The target was a PEPxxWA-CTERM sorting domain-containing protein from Rhodocyclus.

Target sequence: MTHSLRKKAVGVAVMLGLAAASLAPLQASATTYDLGVNPSFADTVTYKVKGTFEDLFTFTLNPAADLAAQGVALNFTKFSNITGGTFQLFSGIPGSKQATSIGTSVSLNNIEHDYFKLSSGDYFFNVRGKVDGTGGGSYIFSLVATPVPEPGEWALLLSGLGLIGTMIRRRSRSLGA

Starting binder sequence: SAPEERRRVLLRNILERLKEVFDESSPELAPDYLAAARKIFAEEDAREFYEEFVAYVERRLAQ

Computed backbone of the complex, before any changes:
Amino acid sequence: MTHSLRKKAVGVAVMLGLAAASLAPLQASATTYDLGVNPSFADTVTYKVKGTFEDLFTFTLNPAADLAAQGVALNFTKFSNITGGTFQLFSGIPGSKQATSIGTSVSLNNIEHDYFKLSSGDYFFNVRGKVDGTGGGSYIFSLVATPVPEPGEWALLLSGLGLIGTMIRRRSRSLGA
Amino acid sequence: SAPEERRRVLLRNILERLKEVFDESSPELAPDYLAAARKIFAEEDAREFYEEFVAYVERRLAQ
């Protein structure tokens, strides 16, 4: 109720009055956003100073989920521009050797990208680019997780039903030989 | 369908963030924002979001 000064809170500032964003250039190189579990998230990230950036959006899936992400650089011809903006999904924790990319890099070009049947666990998006607009650059990033059963759950259910069915057949046949 | 619902949530998310960015910008950039929205909401199933943004910009400029 009192902390509108969260560092990168949700780009911060977006939902909470944007006051934190007024402390330029706080987010010039690497900002990490903690989105929690099974996020439904959107934020605008604005850079006022030219340079490269690498923003991390961390989250947890529990249970397994389908995930959709969409990002768009707000590129105007002379005021706002991000060159080479991309997002990339990883499983694991940022900086860990176990962190593993999922799929390819996706341009910040406003095309939805889907990820299906992701196992429960920790994930992050790496959003990067180069700010070269005369007034800086901005992007909008959004992602939505929708829970689904884990792949193994269906296999266990089917295996159990199969075992029960086999046992019934064996008992029904009552070996008369 | 769940994929269609998820897409509509994403489009709504983008629209609301675009309104916020426009609100914090100079009114003289309205043509740039309208051009961006036309590209963002170019597909047929996104047209209602584009029209909502145009109406939002027009109301803001009328103030």

All structures and binding outcomes here were computed, and none was checked by experiment.

The first design made the substitution A36L in the starting binder and gave a predicted gain. Ala36, in the binder's second helix, had only grazed the target's Phe76, whereas leucine packed against both Leu74 and Phe76. The longer nonpolar side chain probably covered more of this hydrophobic loop. This design became the template, the best so far and the basis for further substitutions.

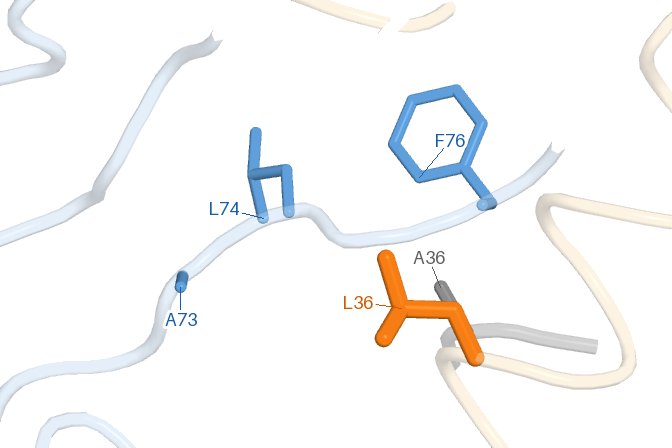
A36L is shown by the target's Ala73, Leu74 and Phe76, with the old side chain gray, the new one orange and target residues blue. Here and below, any dashes link polar atoms that lie close in one sampled model; the text follows the consensus of the predictions, so the two can differ.

V9R, in the first helix, was predicted to be harmless but brought no advantage, so the template stayed. Both valine and arginine lay against the target's Val144, suggesting that arginine's hydrocarbon stem could stand in for a small nonpolar group.

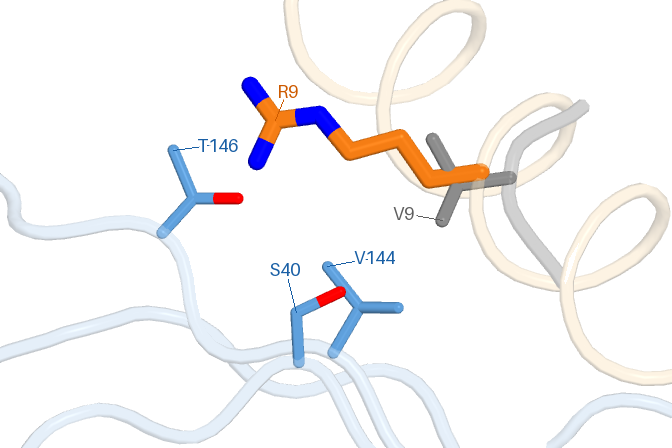
V9R appears with the target's Ser40, Val144 and Thr146.

R17Q, also in the first helix, performed level with the template in silico and was set aside. Glutamine kept arginine's packing on the target's Ala42, Asp43 and Ile140 and added a hydrogen bond to Thr44. Neither that bond nor the loss of positive charge near Asp43 made an evident difference.

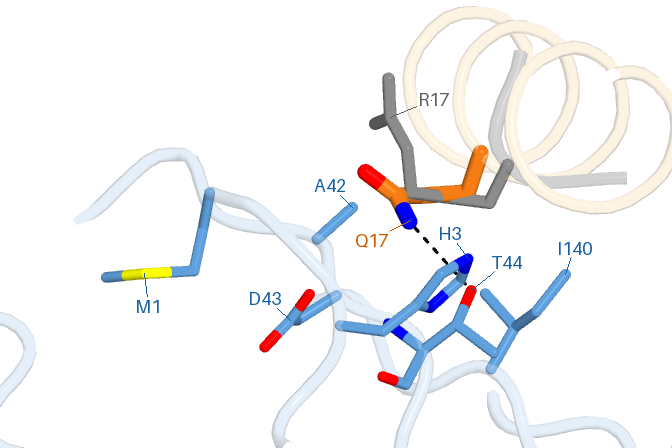
R17Q is drawn with the target's Ala42, Asp43, Thr44 and Ile140 among its neighbors.

At the same position, R17Y was predicted to destabilize the complex severely. Tyrosine touched the same target residues as arginine, but the binder's neighboring Leu18 lost its contact with the target's Ile140. A broad, rigid ring may have kept the helix from settling against the strands.

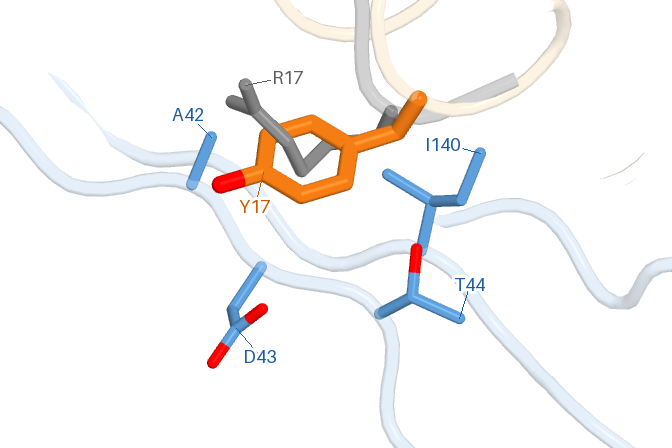
R17Y is shown beside the target's Ala42, Asp43, Thr44 and Ile140.

Y33S produced a large predicted loss. Tyr33, in the binder's second helix, had packed against the target's Phe76, and with serine no reliable binding arrangement emerged. A small polar side chain presumably could not replace the contact between aromatic rings.

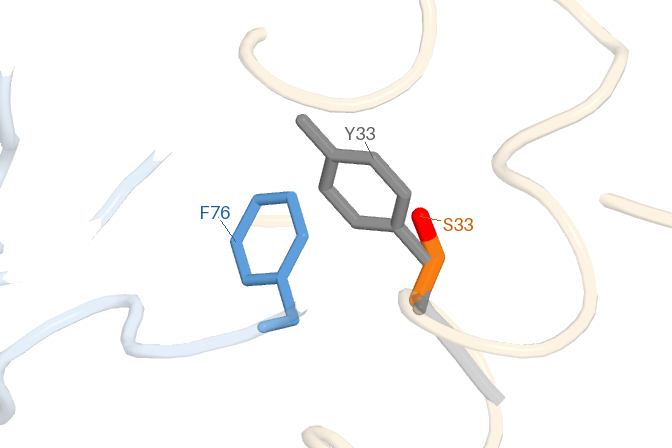
Y33S is superimposed on the template's pose near the target's Phe76.

The sixth design combined V9R, R17Q, V21A and Y56V, and it outperformed the template in silico. The binder's Arg9 stayed on the target's Val144, and its Gln17 hydrogen-bonded to both the backbone and side chain of the target's Thr44. Val21 of the binder had packed on the target's Thr44 and Leu74, but alanine only brushed Leu74. Position 56, in the third helix, had no lasting target contact either way, and the binder's Ile40 lost a backbone hydrogen bond to the target's Asn110.

V9R and R17Q had each been neutral alone, so the gain may have come from the other substitutions or from the combination. All four were carried into the new template.

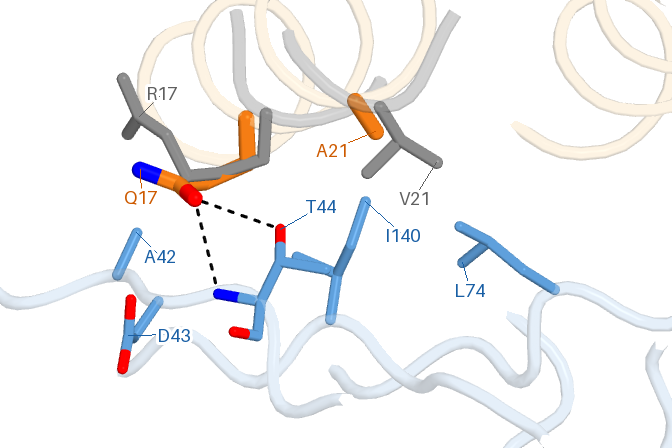
R17Q and V21A appear with the target's Ala42, Asp43, Thr44, Leu74 and Ile140.

R7I, N13K, I14L and L36S together were predicted to be very harmful, and the binder could not be placed with confidence. In the template, Arg7 had formed a salt bridge with the target's Glu112, Asn13 had hydrogen-bonded to its Ser142, and Ile14 had packed on that serine. The binder's Leu36 had covered the target's Val72, Leu74 and Phe76. With charge pairing, hydrogen bonding and packing all altered, no single substitution could be blamed.

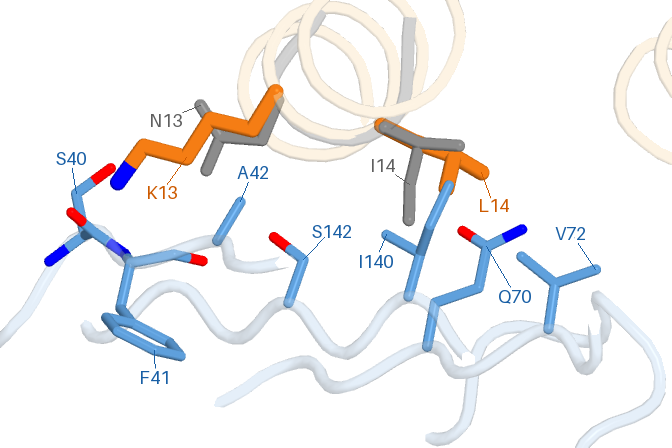
N13K and I14L are overlaid on the template's pose near target residues including Ala42, Ile140 and Ser142.

L18F underperformed in silico. Leucine, in the first helix, had packed on the target's Ile140, and phenylalanine reached Leu74 as well. The binder's Ile40 regained its hydrogen bond, but its Arg6 no longer packed on the target's Asp66. The larger ring may have shifted the helix, trading fit at one end for contact at the other.

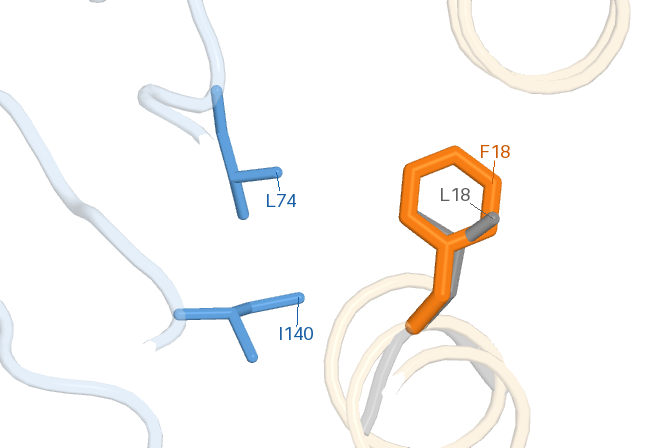
L18F is shown by the target's Leu74 and Ile140, with the old binder laid onto the new pose.

D32E left predicted binding essentially unchanged and was not kept. Like aspartate, glutamate at this second-helix position rested on the target's Phe76, and it also hydrogen-bonded to Thr77. That bond may have been worth little because water competes well for polar groups on a loop.

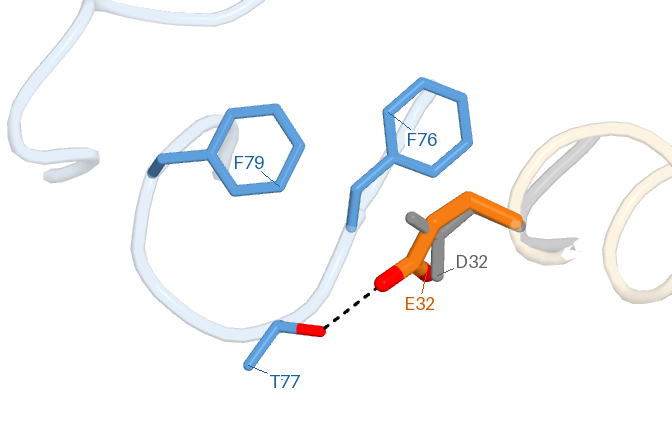
D32E appears with the target's Phe76, Thr77 and Phe79.

P27L was likewise predicted to be harmless, and the template stood. Neither residue at this position in the second helix made sustained contact with the target. The backbone hydrogen bond from the binder's Ile40 to the target's Asn110 returned without evident benefit.

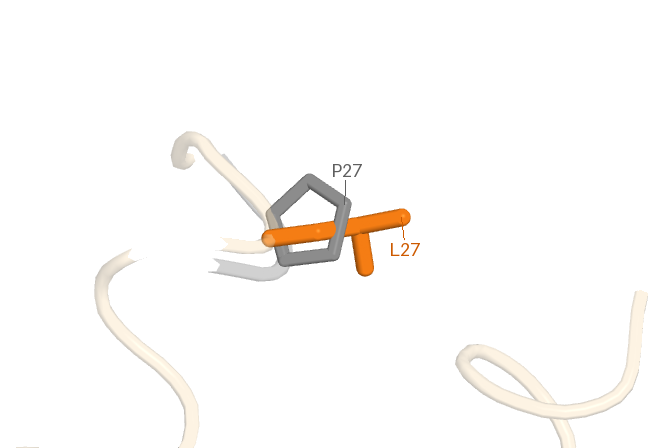
P27L is shown with no target residue near enough to draw.

A design carrying R9A, Q17R, L36A and K39R matched the template in silico without replacing it. The binder's Ala9 still met the target's Val144, its Arg17 lacked glutamine's bonds to the target's Thr44, and its Ala36 only skimmed the target's Phe76. Arg39 of the binder lightly touched the target's Asn75 as well as Asn110, which lysine had grazed.

Elsewhere, the binder's Asn13 gained a hydrogen bond to the backbone of the target's Phe41, its Leu18 reached the target's Leu74, and its Ile40 bond returned. These contacts may have offset the lost packing, and Leu36 was evidently dispensable in this combination.

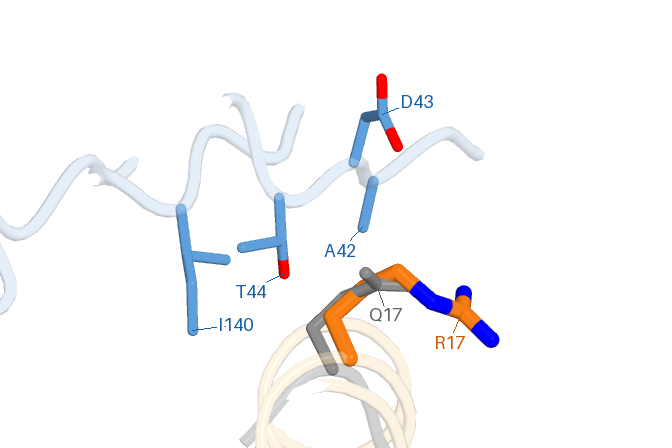
Q17R is drawn with the target's Ala42, Asp43, Thr44 and Ile140.

Q17M gave neither a predicted gain nor a loss and was left out. Methionine preserved glutamine's packing on the target's Ala42, Asp43 and Ile140 without the hydrogen bonds to Thr44. A flexible, unbranched shape therefore seemed to matter more here than polarity.

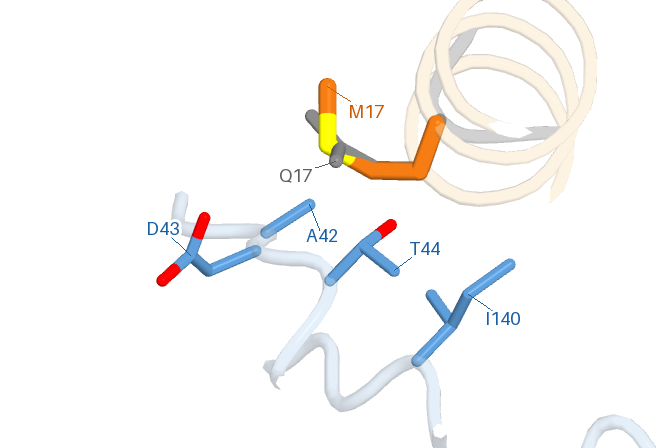
Q17M appears beside the target's Ala42, Asp43, Thr44 and Ile140.

D32N was neutral in silico, and the template was retained. Asparagine lay against the target's Phe76 as aspartate had, so the negative charge appeared unnecessary.

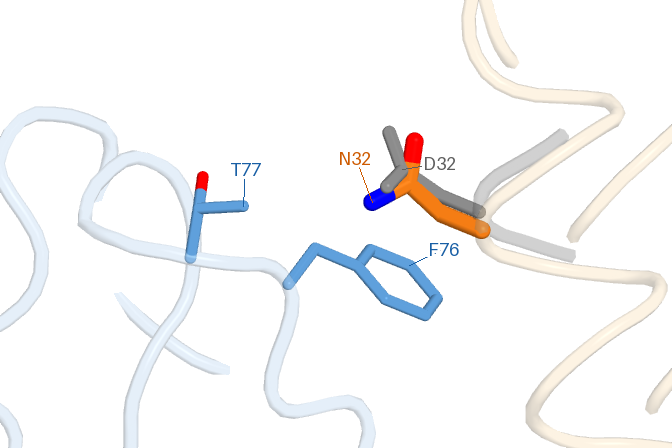
D32N is shown with the target's Phe76 and Thr77.

Combining R6I, R7Q, R9M and L11I in the first helix led to a large predicted loss, with no dependable model of the complex. The binder's Arg6 had packed on the target's Asp66, Leu67, Ala68 and Val144 and formed a salt bridge with Asp66, while its Arg7 had paired with the target's Glu112. Arg9 and Leu11 of the binder had made only limited contact, with the target's Val144 and Gln70 respectively. Removing the salt bridges was a plausible cause, though it was not isolated.

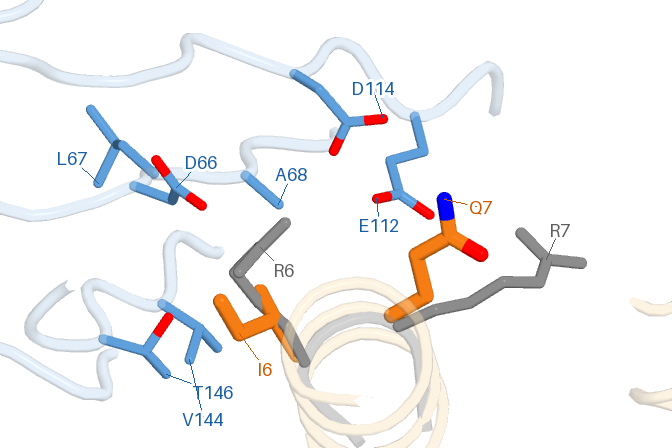
R6I and R7Q are superimposed on the template's pose near target residues including Asp66, Glu112 and Val144.

R9N, Q17M, Y33P and K39E were jointly predicted to destabilize the complex greatly. The binder's Asn9 stayed on the target's Val144, its Met17 packed on the target's Thr44 in place of hydrogen bonding, and its Glu39 still grazed the target's Asn110. At binder positions 32 and 33, contact with the target's Phe76 disappeared, although the binder's Pro31 moved onto that ring. The binder's Arg6 also left the target's Leu67 and Val144. Y33P was the likeliest cause, since it removed an aromatic ring and proline disrupts helices, but it was not tried alone.

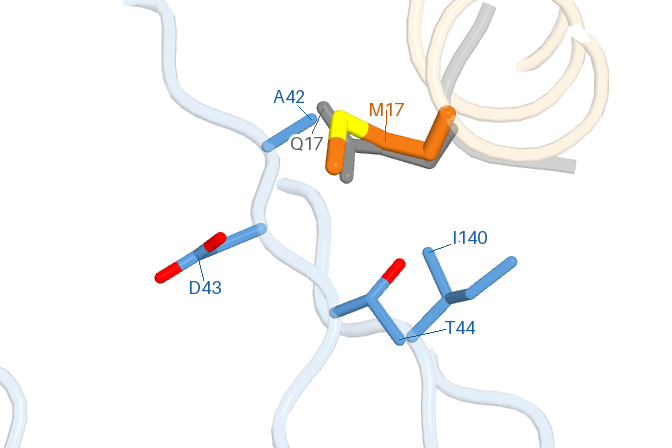
Q17M is drawn among the target's Ala42, Asp43, Thr44 and Ile140.

Y33F was predicted to be harmless, though no improvement, and was not adopted. Phenylalanine packed on the target's Phe76 just as tyrosine had, suggesting that the ring mattered and the hydroxyl did not.

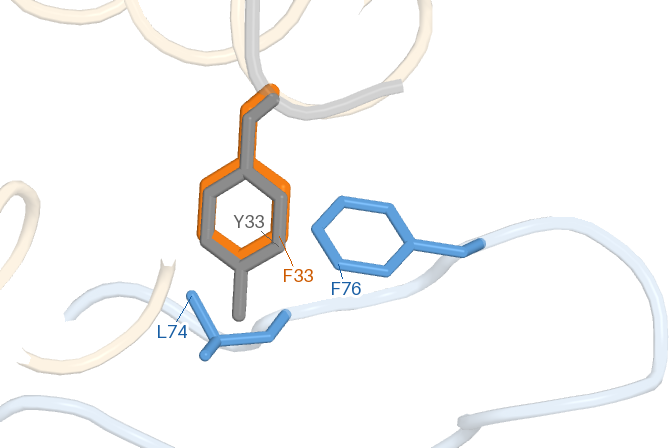
Y33F appears with the target's Leu74 and Phe76.

Y33R underperformed the template by a wide margin in silico. Arginine still reached the target's Phe76, but the binder's Arg6 and Ile14 lost their packing on the target's Leu67 and Ser142 respectively. A charged, flexible chain probably seated the binder less well than an aromatic ring did.

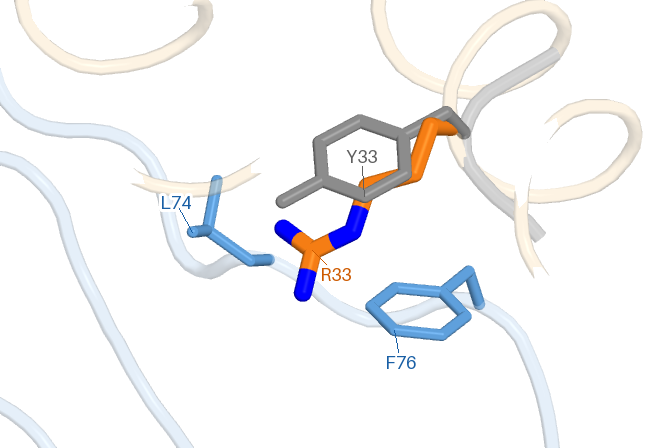
Y33R is shown beside the target's Leu74 and Phe76.

R6K, R7K, R9Q and D32S together were predicted to be highly harmful, leaving the binder's placement uncertain. The substitutions replaced the arginines paired with the target's Asp66 and Glu112, along with residues resting on its Val144 and Phe76. Lysine kept the positive charge at binder positions 6 and 7, so arginine's reach and flat guanidinium group may have mattered, although the other substitutions could have contributed.

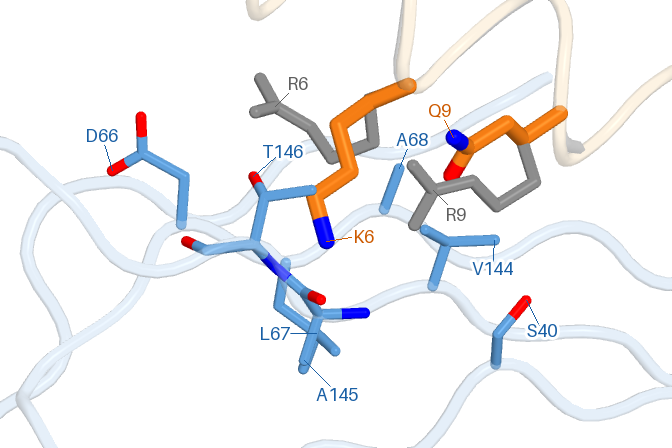
R6K and R9Q are overlaid on the template's pose near target residues including Asp66, Ala68 and Val144.

The best overall was the sixth design, which carried V9R, R17Q, V21A, A36L and Y56V. It showed a large predicted gain over the starting binder, with a confidently modelled interface.

Final binder sequence: SAPEERRRRLLRNILEQLKEAFDESSPELAPDYLALARKIFAEEDAREFYEEFVAVVERRLAQ

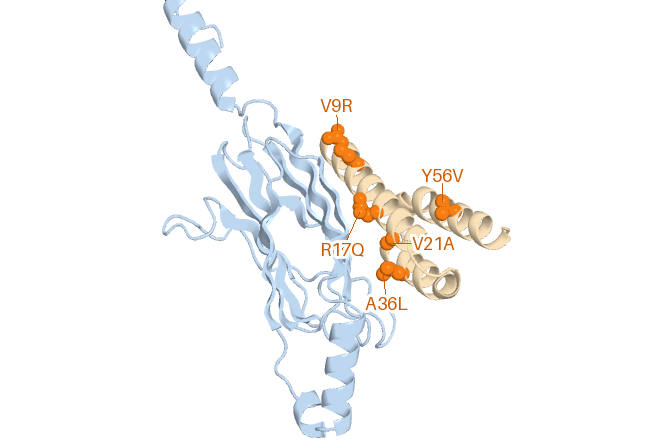
The final complex shows the target in pale blue, the binder in pale orange and the side chains that differ from the start as orange spheres.

The predictions favored a binder whose first helix lay across the target's strands while its second covered the hydrophobic loop around Leu74 and Phe76. In the first helix, they favored keeping Arg6 and Arg7 opposite the target's Asp66 and Glu112, although these were only ever changed in groups. The binder's Leu10, never varied, packed broadly around the target's Ala68, Gln70 and Val144, and its Asn13 and Ile14 met the target's Ser142. Binder position 17 accepted flexible arginine, glutamine or methionine, and position 18 preferred leucine against the target's Ile140.

In the second helix, the predictions favored tyrosine or phenylalanine at position 33 against the target's Phe76. Leucine at 36 was helpful though not indispensable, and the unvaried Ile40 packed on the target's Val72 and Asn110. Binder positions 9, 27 and 32 tolerated change, and added hydrogen bonds alone brought no predicted gain. The substitutions to avoid, by these predictions, were tyrosine at 17, phenylalanine at 18 and any that removed the aromatic ring at 33.